# Design review: a minibinder for a Mycolicibacterium SIMPL domain-containing protein

The target is a SIMPL domain-containing protein from Mycolicibacterium.

Target sequence: MPTEIIVRGSFSAFRPPERATVHATLGYEGPAIEPAYERVVHDLDTVKSSIAPLHKPDAGPVTWWSTGQVRTWANRPWNNEGKQLPLVHHASVDIQVKFSDFTALSRWVGGHVTDTGGFSLSRIEWGADHRASR

Starting binder sequence: MSEEEEEEEEEEEEERARIAWKILQKAFEEMIALLKSAGGNGEKKKAIQAVIMYLLEMMARLA

Backbone model:
Amino acid sequence: MPTEIIVRGSFSAFRPPERATVHATLGYEGPAIEPAYERVVHDLDTVKSSIAPLHKPDAGPVTWWSTGQVRTWANRPWNNEGKQLPLVHHASVDIQVKFSDFTALSRWVGGHVTDTGGFSLSRIEWGADHRASR
Amino acid sequence: MSEEEEEEEEEEEEERARIAWKILQKAFEEMIALLKSAGGNGEKKKAIQAVIMYLLEMMARLA
Repeated sequence: MPTEIIVRGSFSAFRPPERATVHATLGYEGPAIEPAYERVVHDLDTVKSSIAPLHKPDAGPVTWWSTGQVRTWANRPWNNEGKQLPLVHHASVDIQVKFSDFTALSRWVGGHVTDTGGFSLSRIEWGADHRASR
Repeated sequence: MSEEEEEEEEEEEEERARIAWKILQKAFEEMIALLKSAGGNGEKKKAIQAVIMYLLEMMARLA
């Protein structure tokens, strides 16, 4: 049967991903830049401290991780009456953490979602070791 | 059970797992998009995050 043969012969056997990279951000905003920036730095230290004991490149559960630079910007939002509001300052940093153990991934993400105020999950990249391919 | 029947069952299980993974992955991506659009609504964000954590647990079981 051609269709059955194509499905069986052309499907690569489903292999669960061996790695997953969490992409997350730490972000705060407010009427002044200094508190927003300081909160991002504080949360970043918390996140780094949570990764350090997990980071075992060969054994896992975290095989690799990285952070970007803290970014800052400002804008003036508009209210429902069309008036421009005062400046809002923002601070944010991107974080990537690669896990080889997905139960550990779930615990780590869940903990920061609950306890780390600036933490937001952006996406998860499922796949093989990305250091070799990208 | 014959070897042919065992091979057929394994292929069916692999196909079901593949379909389940694709469904979970799509749902997860949609929930992430919904989280980004939630704005400052704290109750909505908490609900979306709970679903995301559930989907992560289900994907972890398949992997």

However plausible they look, the structures and binding effects described here are computed predictions, not measurements.

## 1. L56A + A63H

L56A + A63H is predicted to bind far more weakly than the starting design, which remains the reference. Binder Leu56, on helix 2, sits against target Leu105, Ile124 and Trp126, while the terminal Ala63 meets target Phe102. The mutant cannot be placed reliably on the target. Shortening Leu56 probably leaves a hydrophobic patch uncovered, and a polar histidine may suit Phe102 poorly, but the effects cannot be separated.

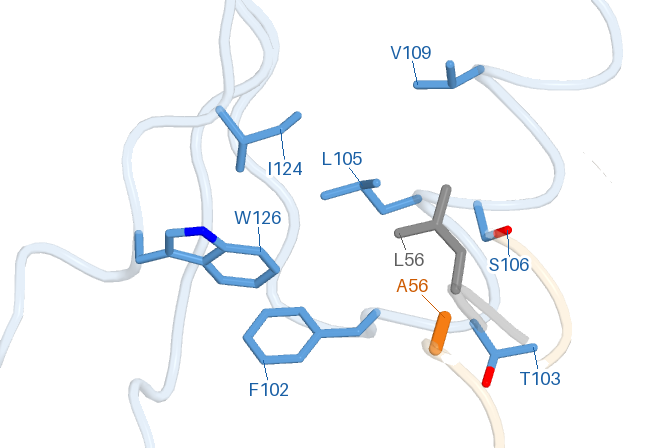
L56A, with the old side chain in gray, the new one in orange and target residues, including Leu105, Ile124 and Trp126, in blue. Each close-up shows one of several predicted models, with close polar atoms joined by dashes; the text follows the consensus of the predictions, so the two can differ.

## 2. E8D + I32W

With E8D + I32W, the design is much less likely to bind, by the model, and neither change is kept. On binder helix 1, Glu8 has no lasting contact, whereas Ile32 rests on the target strand at Leu121 and Ser122. No convincing bound structure emerges for the mutant. Tryptophan is the likelier cause, since its broad double ring may not fit against this strand.

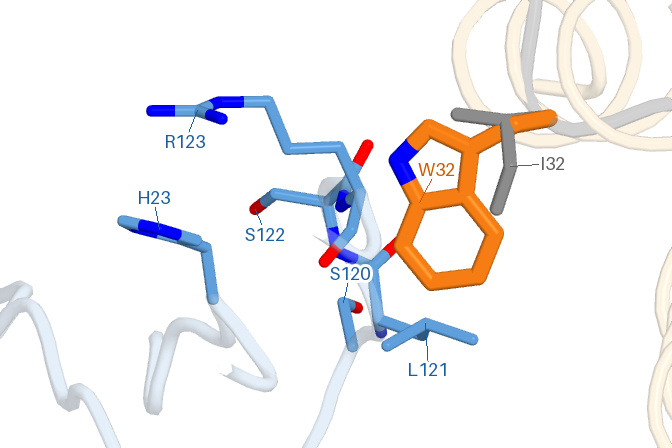
I32W near target Leu121, Ser122 and Arg123, with the mutant laid onto the reference pose.

## 3. E8K

E8K leaves predicted binding about the same and is not adopted. Neither glutamate nor lysine at this helix 1 position holds a contact with the target, which may be why reversing the charge matters so little. Elsewhere, binder Lys36 gains a hydrogen bond to the backbone of target Ser122, and binder Ala17 loses touch with target Phe14.

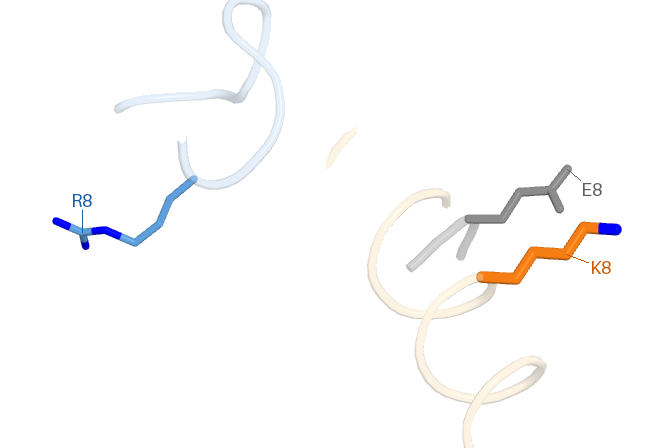
E8K on the binder, shown with target Arg8.

## 4. E3N

The E3N mutant is predicted to bind about as tightly as the reference, which stays in place. Position 3, near the start of binder helix 1, makes no persistent target contact as either an acid or a neutral amide. The hydrogen bond from binder Lys36 to the target Ser122 backbone appears again, still without an evident benefit.

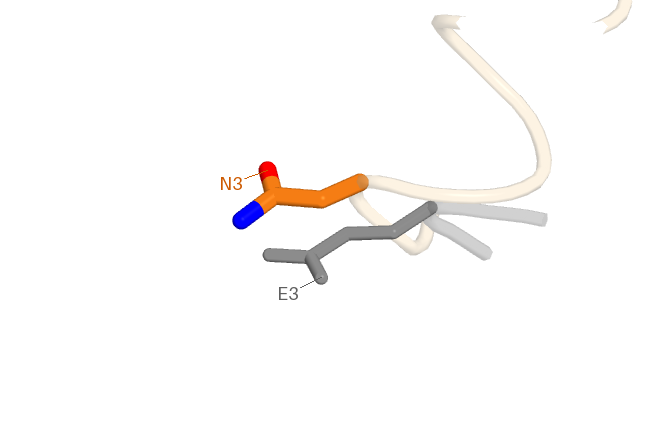
E3N on the binder, with no target residue near enough to be drawn.

## 5. R18Y + L56I

R18Y + L56I makes no appreciable difference to predicted binding and is set aside. On binder helix 1, Tyr18 lies against target Phe14 as arginine does. On helix 2, Ile56 keeps target Ile124 but trades Leu105 and Trp126 for Ser106. A hydrophobic side chain of leucine's size thus seems tolerable at position 56, although one change could be offsetting the other.

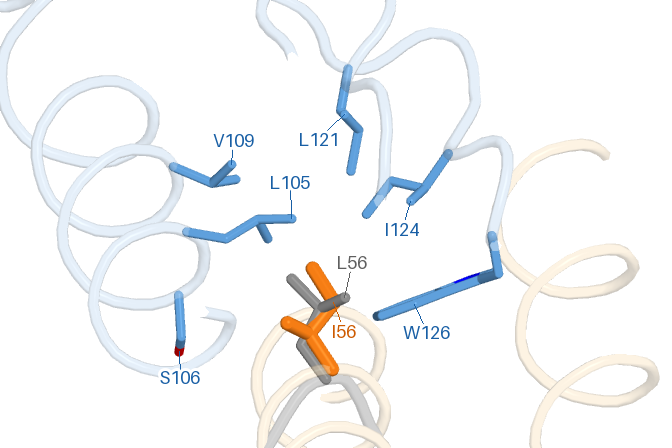
L56I among target Leu105, Ser106, Ile124 and Trp126.

## 6. W21F + Q25W + I32F

By the model, W21F + Q25W + I32F is far less likely to bind, so the reference stands. All three changes fall on binder helix 1. In the reference, Trp21 spans target Phe14, Pro17 and Trp126, Gln25 grazes target Trp126, and Ile32 covers target Leu121 and Ser122. The mutant has no dependable pose. A smaller ring at 21 might fail to bridge its partners, or the added bulk might crowd the interface, but no single change can be blamed.

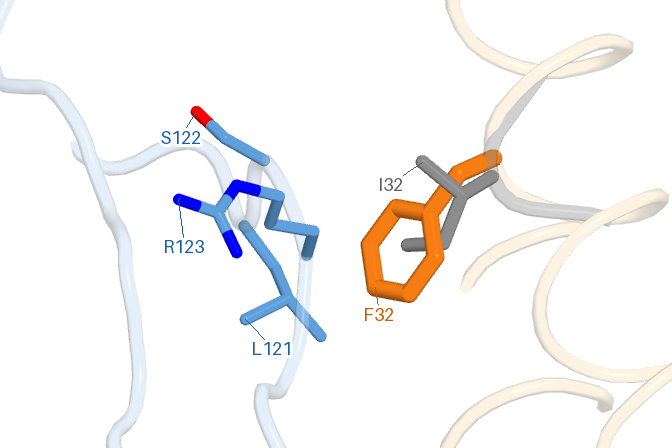
I32F beside target Leu121, Ser122 and Arg123, with the mutant superimposed on the reference pose.

## 7. E11Q + L62Y + A63L

Much weaker binding is predicted for E11Q + L62Y + A63L, and it is dropped. Binder Glu11 on helix 1 only brushes target Arg8, Leu62 at the end of helix 2 only brushes target Pro16, and Ala63 contacts target Phe102. Enlarging two adjacent residues may crowd the binder's C terminus against the target, but without a reliable structure for the mutant, the contacts do not settle the cause.

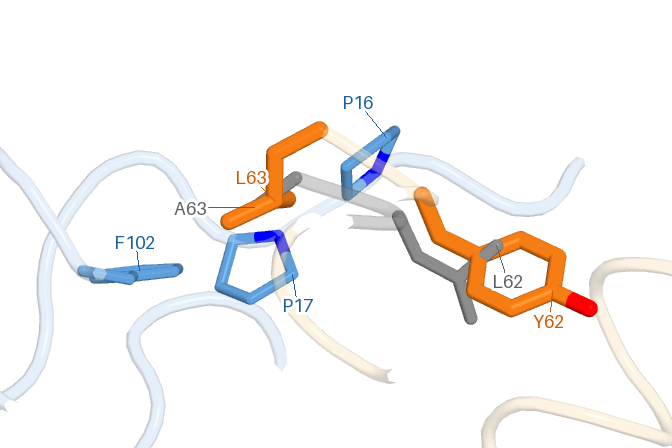
L62Y + A63L near target Pro16, Pro17 and Phe102.

## 8. W21L + E57Y

W21L + E57Y is predicted to bind far more weakly and is not carried forward. Binder Trp21 reaches target Phe14, Pro17 and Trp126, while Glu57 on helix 2 scarcely meets target Ser106. The model finds no clear placement for the mutant. Both replacements of Trp21 accompany large losses, which suggests that its wide aromatic face matters among these target rings, though neither is tested alone.

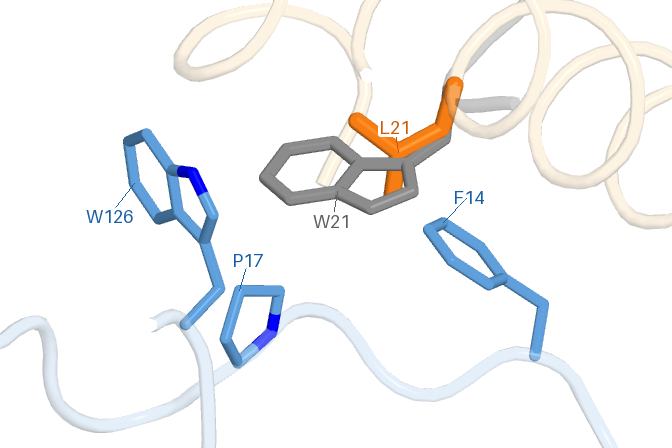
W21L with target Phe14, Pro17 and Trp126, the mutant overlaid on the reference pose.

## 9. A17L + Q25E

A17L + Q25E is predicted to bind more tightly and becomes the reference. On binder helix 1, Leu17 keeps alanine's contact with target Phe14 and extends to Pro16. Glu25 settles against target Trp126, which glutamine only grazes. Binder Trp21 also picks up target Pro16, and binder Lys36 hydrogen bonds to the target Ser122 backbone. Fuller coverage of the nonpolar target loop is a plausible reason for the gain, but either change could be responsible.

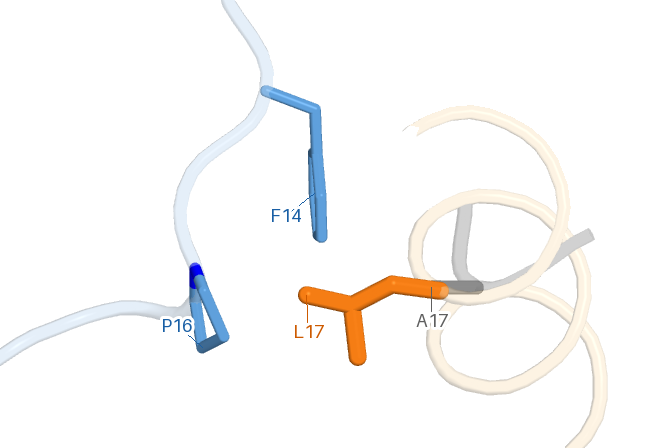
A17L next to target Phe14 and Pro16.

## 10. E11R + F28L + I32F

Adding E11R + F28L + I32F makes the design more likely to bind, by the model, and all three helix 1 changes enter the reference. Binder Arg11 lies against target Phe11, where glutamate has no stable contact. Position 28 shifts from target Leu121 and Ile124 to Ile124 and Trp126. Binder Phe32 retains target Leu121 and Ser122 and adds Arg123 and Ile124.

Target Pro16 loses binder Leu17 but gains Ala63, and binder Lys36 leaves target Ser122, so that hydrogen bond appears dispensable. I32F also occurs in mutant 6, with the opposite outcome. Here Trp21 is intact, and the smaller Leu28 may make room for a ring one helical turn away.

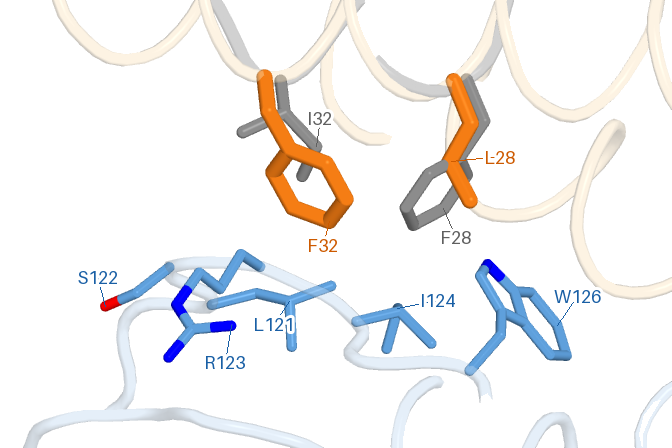
F28L + I32F along target Leu121, Ser122, Arg123, Ile124 and Trp126.

## 11. E15T + A63I

Predicted binding is essentially unchanged by E15T + A63I, which is not kept. Binder position 15, on helix 1, has no regular partner before or after. Ile63 meets target Pro16 and Phe102 just as alanine does, so its extra bulk finds nothing new. Binder Leu35 gains contact with target Leu121, and binder Gln49 hydrogen bonds to that residue's backbone, without a net advantage.

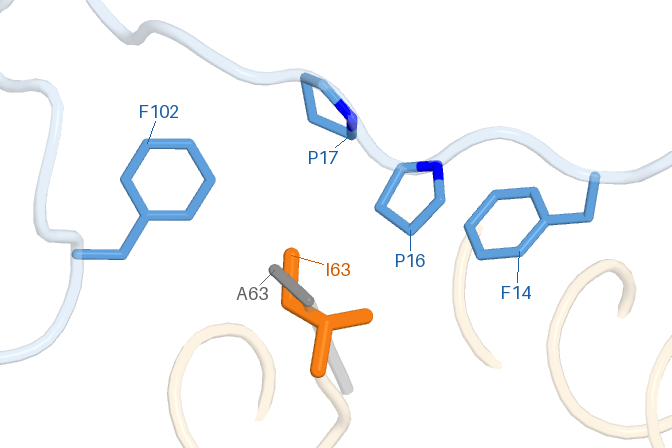
A63I beside target Phe14, Pro16, Pro17 and Phe102.

## 12. L28M + A63L

L28M + A63L is predicted to bind more weakly, and the reference holds. Binder Leu28 sits against target Ile124 and Trp126, but Met28 merely skims Trp126. Leu63 keeps alanine's partners, target Pro16 and Phe102. Binder Leu35 gains target Leu121, while binder Arg11 loses target Phe11. Poorer packing by the flexible, unbranched methionine is a reasonable explanation, although A63L, also present in mutant 7, may contribute.

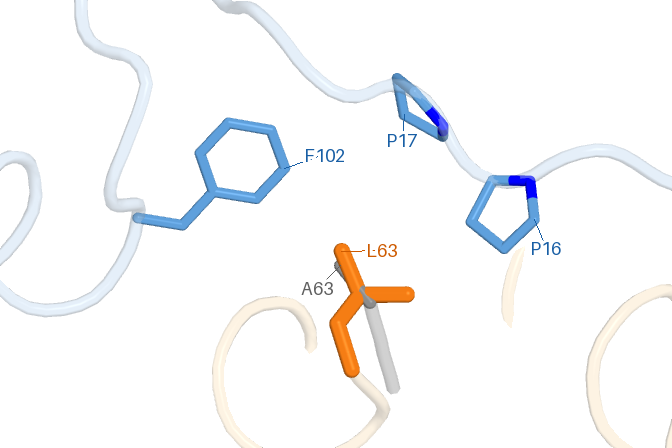
A63L with target Pro16, Pro17 and Phe102.

## 13. E25L + L56V + L62K

The model finds E25L + L56V + L62K less likely to bind, so it is discarded. Binder Leu25 still meets target Trp126, and Lys62 gives up only a glancing contact with target Phe14. Val56, however, exchanges target Leu105, Ile124 and Trp126 for Ser106 alone. Binder Leu28, Met53 and Ala63 also lose target Ile124, Gly110 and Pro16, respectively. Valine may be too short to fill the hydrophobic patch, which would fit the loss with alanine and the tolerance of isoleucine at this position.

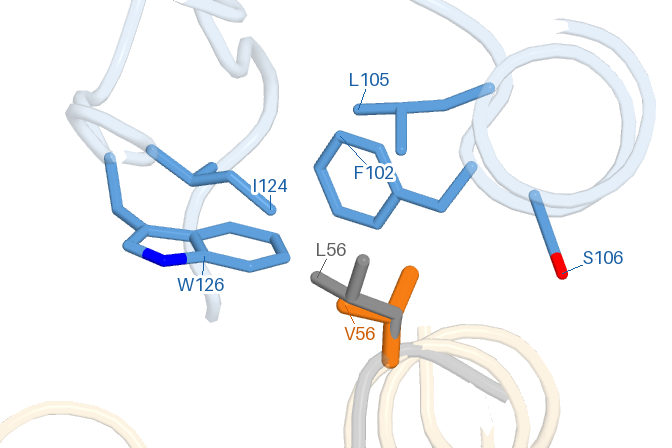
L56V among target Leu105, Ser106, Ile124 and Trp126.

## 14. E15A + F32R + L35F

For E15A + F32R + L35F, the prediction is far weaker binding, and none of the changes survives. In the reference, binder Glu15 has no fixed partner, Phe32 lies along target Leu121 through Ile124, and Leu35 just reaches target Leu121. The mutant yields no trustworthy complex. Putting a charge where a ring covers a partly hydrophobic strand, close to target Arg123, is the likeliest problem, though Phe35 could add crowding.

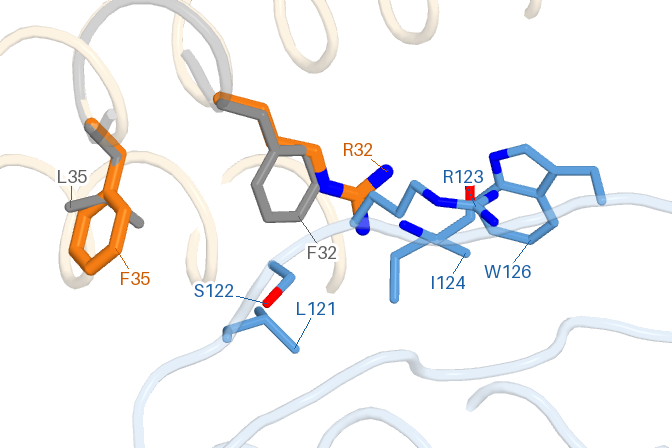
F32R + L35F near target Leu121, Arg123 and Ile124, with the mutant placed on the reference pose.

## 15. M53V

M53V is predicted to bind more tightly and is taken as the new reference. On binder helix 2, Met53 touches Ser106, Val109 and Gly110 of the target helix, whereas Val53 touches only Gly110. Meanwhile, binder Leu35 and Ile52 come into contact with target Leu121, and binder Gln49 hydrogen bonds to its backbone. The gain belongs to this one change. A compact side chain opposite glycine may let the binder seat more closely, helping its neighbors even as it gives up contacts of its own.

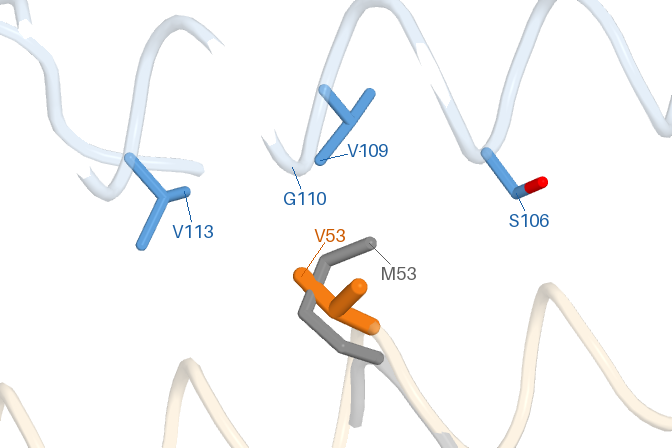
M53V facing target Ser106, Val109, Gly110 and Val113.

## 16. K45R

With K45R, the design is about as likely to bind as before, by the model, and lysine is retained. Binder Lys45 on helix 2 has no sustained contact, while Arg45 hydrogen bonds to target Ser120. Binder Leu35 loses its contact with target Leu121. The two effects may cancel, or the new bond may be worth little more than the bonds to water that it replaces.

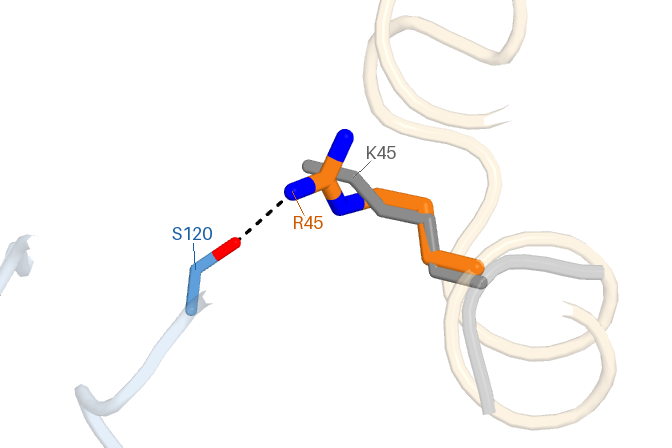
K45R on the binder, shown with target Ser120.

## 17. E57D

E57D has little effect on predicted binding, so the reference is unchanged. Both acids at this position on binder helix 2 make only marginal contact with target Ser106. Shortening a peripheral side chain while keeping its charge appears to leave the interface undisturbed.

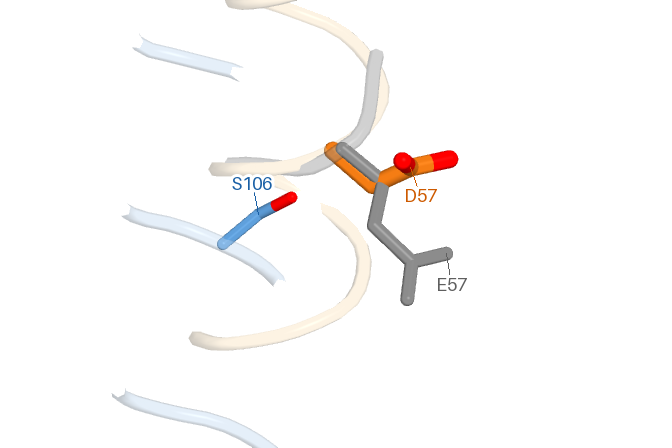
E57D alongside target Ser106.

## 18. E14Q + A60I

E14Q + A60I is expected to bind more weakly and is rejected. On binder helix 1, Gln14 keeps glutamate's contact with target Ala13 and adds both packing and a backbone hydrogen bond with target Phe14. On helix 2, Ile60 meets target Phe102 as alanine does. Yet binder Trp21 loses target Phe102, and binder Leu56 loses target Leu105. The larger isoleucine may hold these hydrophobic surfaces apart, though its effect is not isolated.

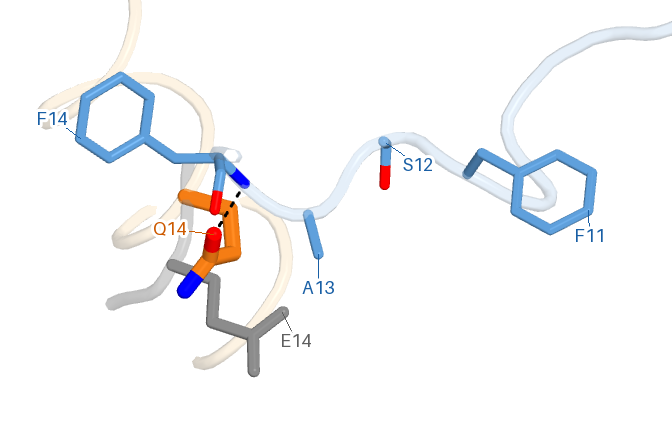
E14Q beside target Phe11, Ser12, Ala13 and Phe14.

## 19. I52M

I52M is predicted to bind about as well as the reference and is not adopted. Both side chains at this position on binder helix 2 rest on target Leu121, and binder Val53 gains a contact with target Val109. The site seems to accept either a branched or a flexible hydrophobic residue of this size.

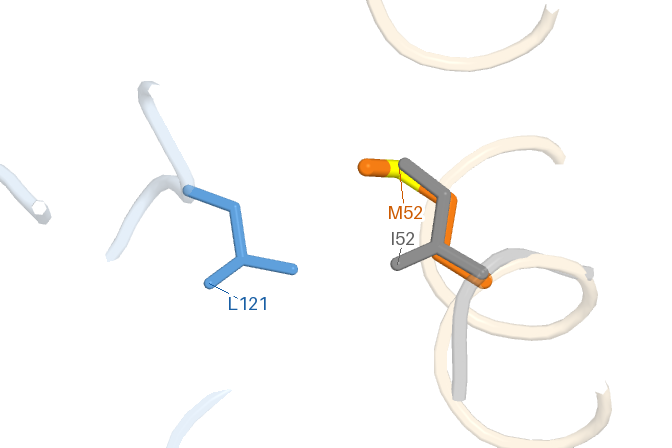
I52M next to target Leu121.

## The best design and what the target favors

The best design is mutant 15, which carries E11R + A17L + Q25E + F28L + I32F + M53V. It is predicted to bind far more tightly than the starting design, through a confidently modelled interface.

Final binder sequence: MSEEEEEEEEREEEERLRIAWKILEKALEEMFALLKSAGGNGEKKKAIQAVIVYLLEMMARLA

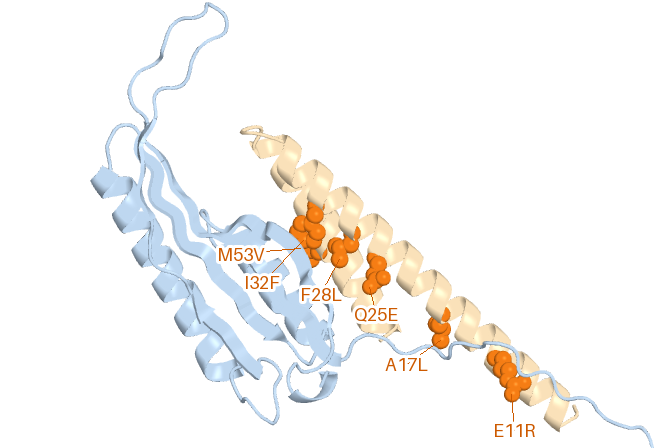
The whole final complex, with the target in pale blue, the binder in pale orange and the side chains that differ from the start as orange spheres.

The predictions favor a largely hydrophobic face built from both binder helices, although most evidence for individual positions comes from combined changes. On helix 1, they favor tryptophan at 21, amid target Phe14, Pro16, Pro17, Phe102 and Trp126, and leucine at 28 paired with phenylalanine at 32 along the target strand from Leu121 to Trp126. Binder Arg11, Leu17 and Glu25 extend that face to target Phe11, Phe14 and Trp126, respectively.

On helix 2, they favor a leucine-sized side chain at 56 for target Leu105, Ile124 and Trp126, and a compact valine at 53 opposite target Gly110. Hydrophobic residues at binder 35 and 52 cover target Leu121, whose backbone hydrogen bonds to binder Gln49. Alanine is enough at 60 and 63, beside target Phe102.

The predictions argue against replacing binder Trp21, shortening Leu56, or placing tryptophan or arginine at 32, and they suggest caution with methionine at 28, isoleucine at 60, and leucine or histidine at 63. Peripheral charge changes and added hydrogen bonds bring no clear benefit alone. Above all, they favor nonpolar side chains sized so that both helices can lie against the target together.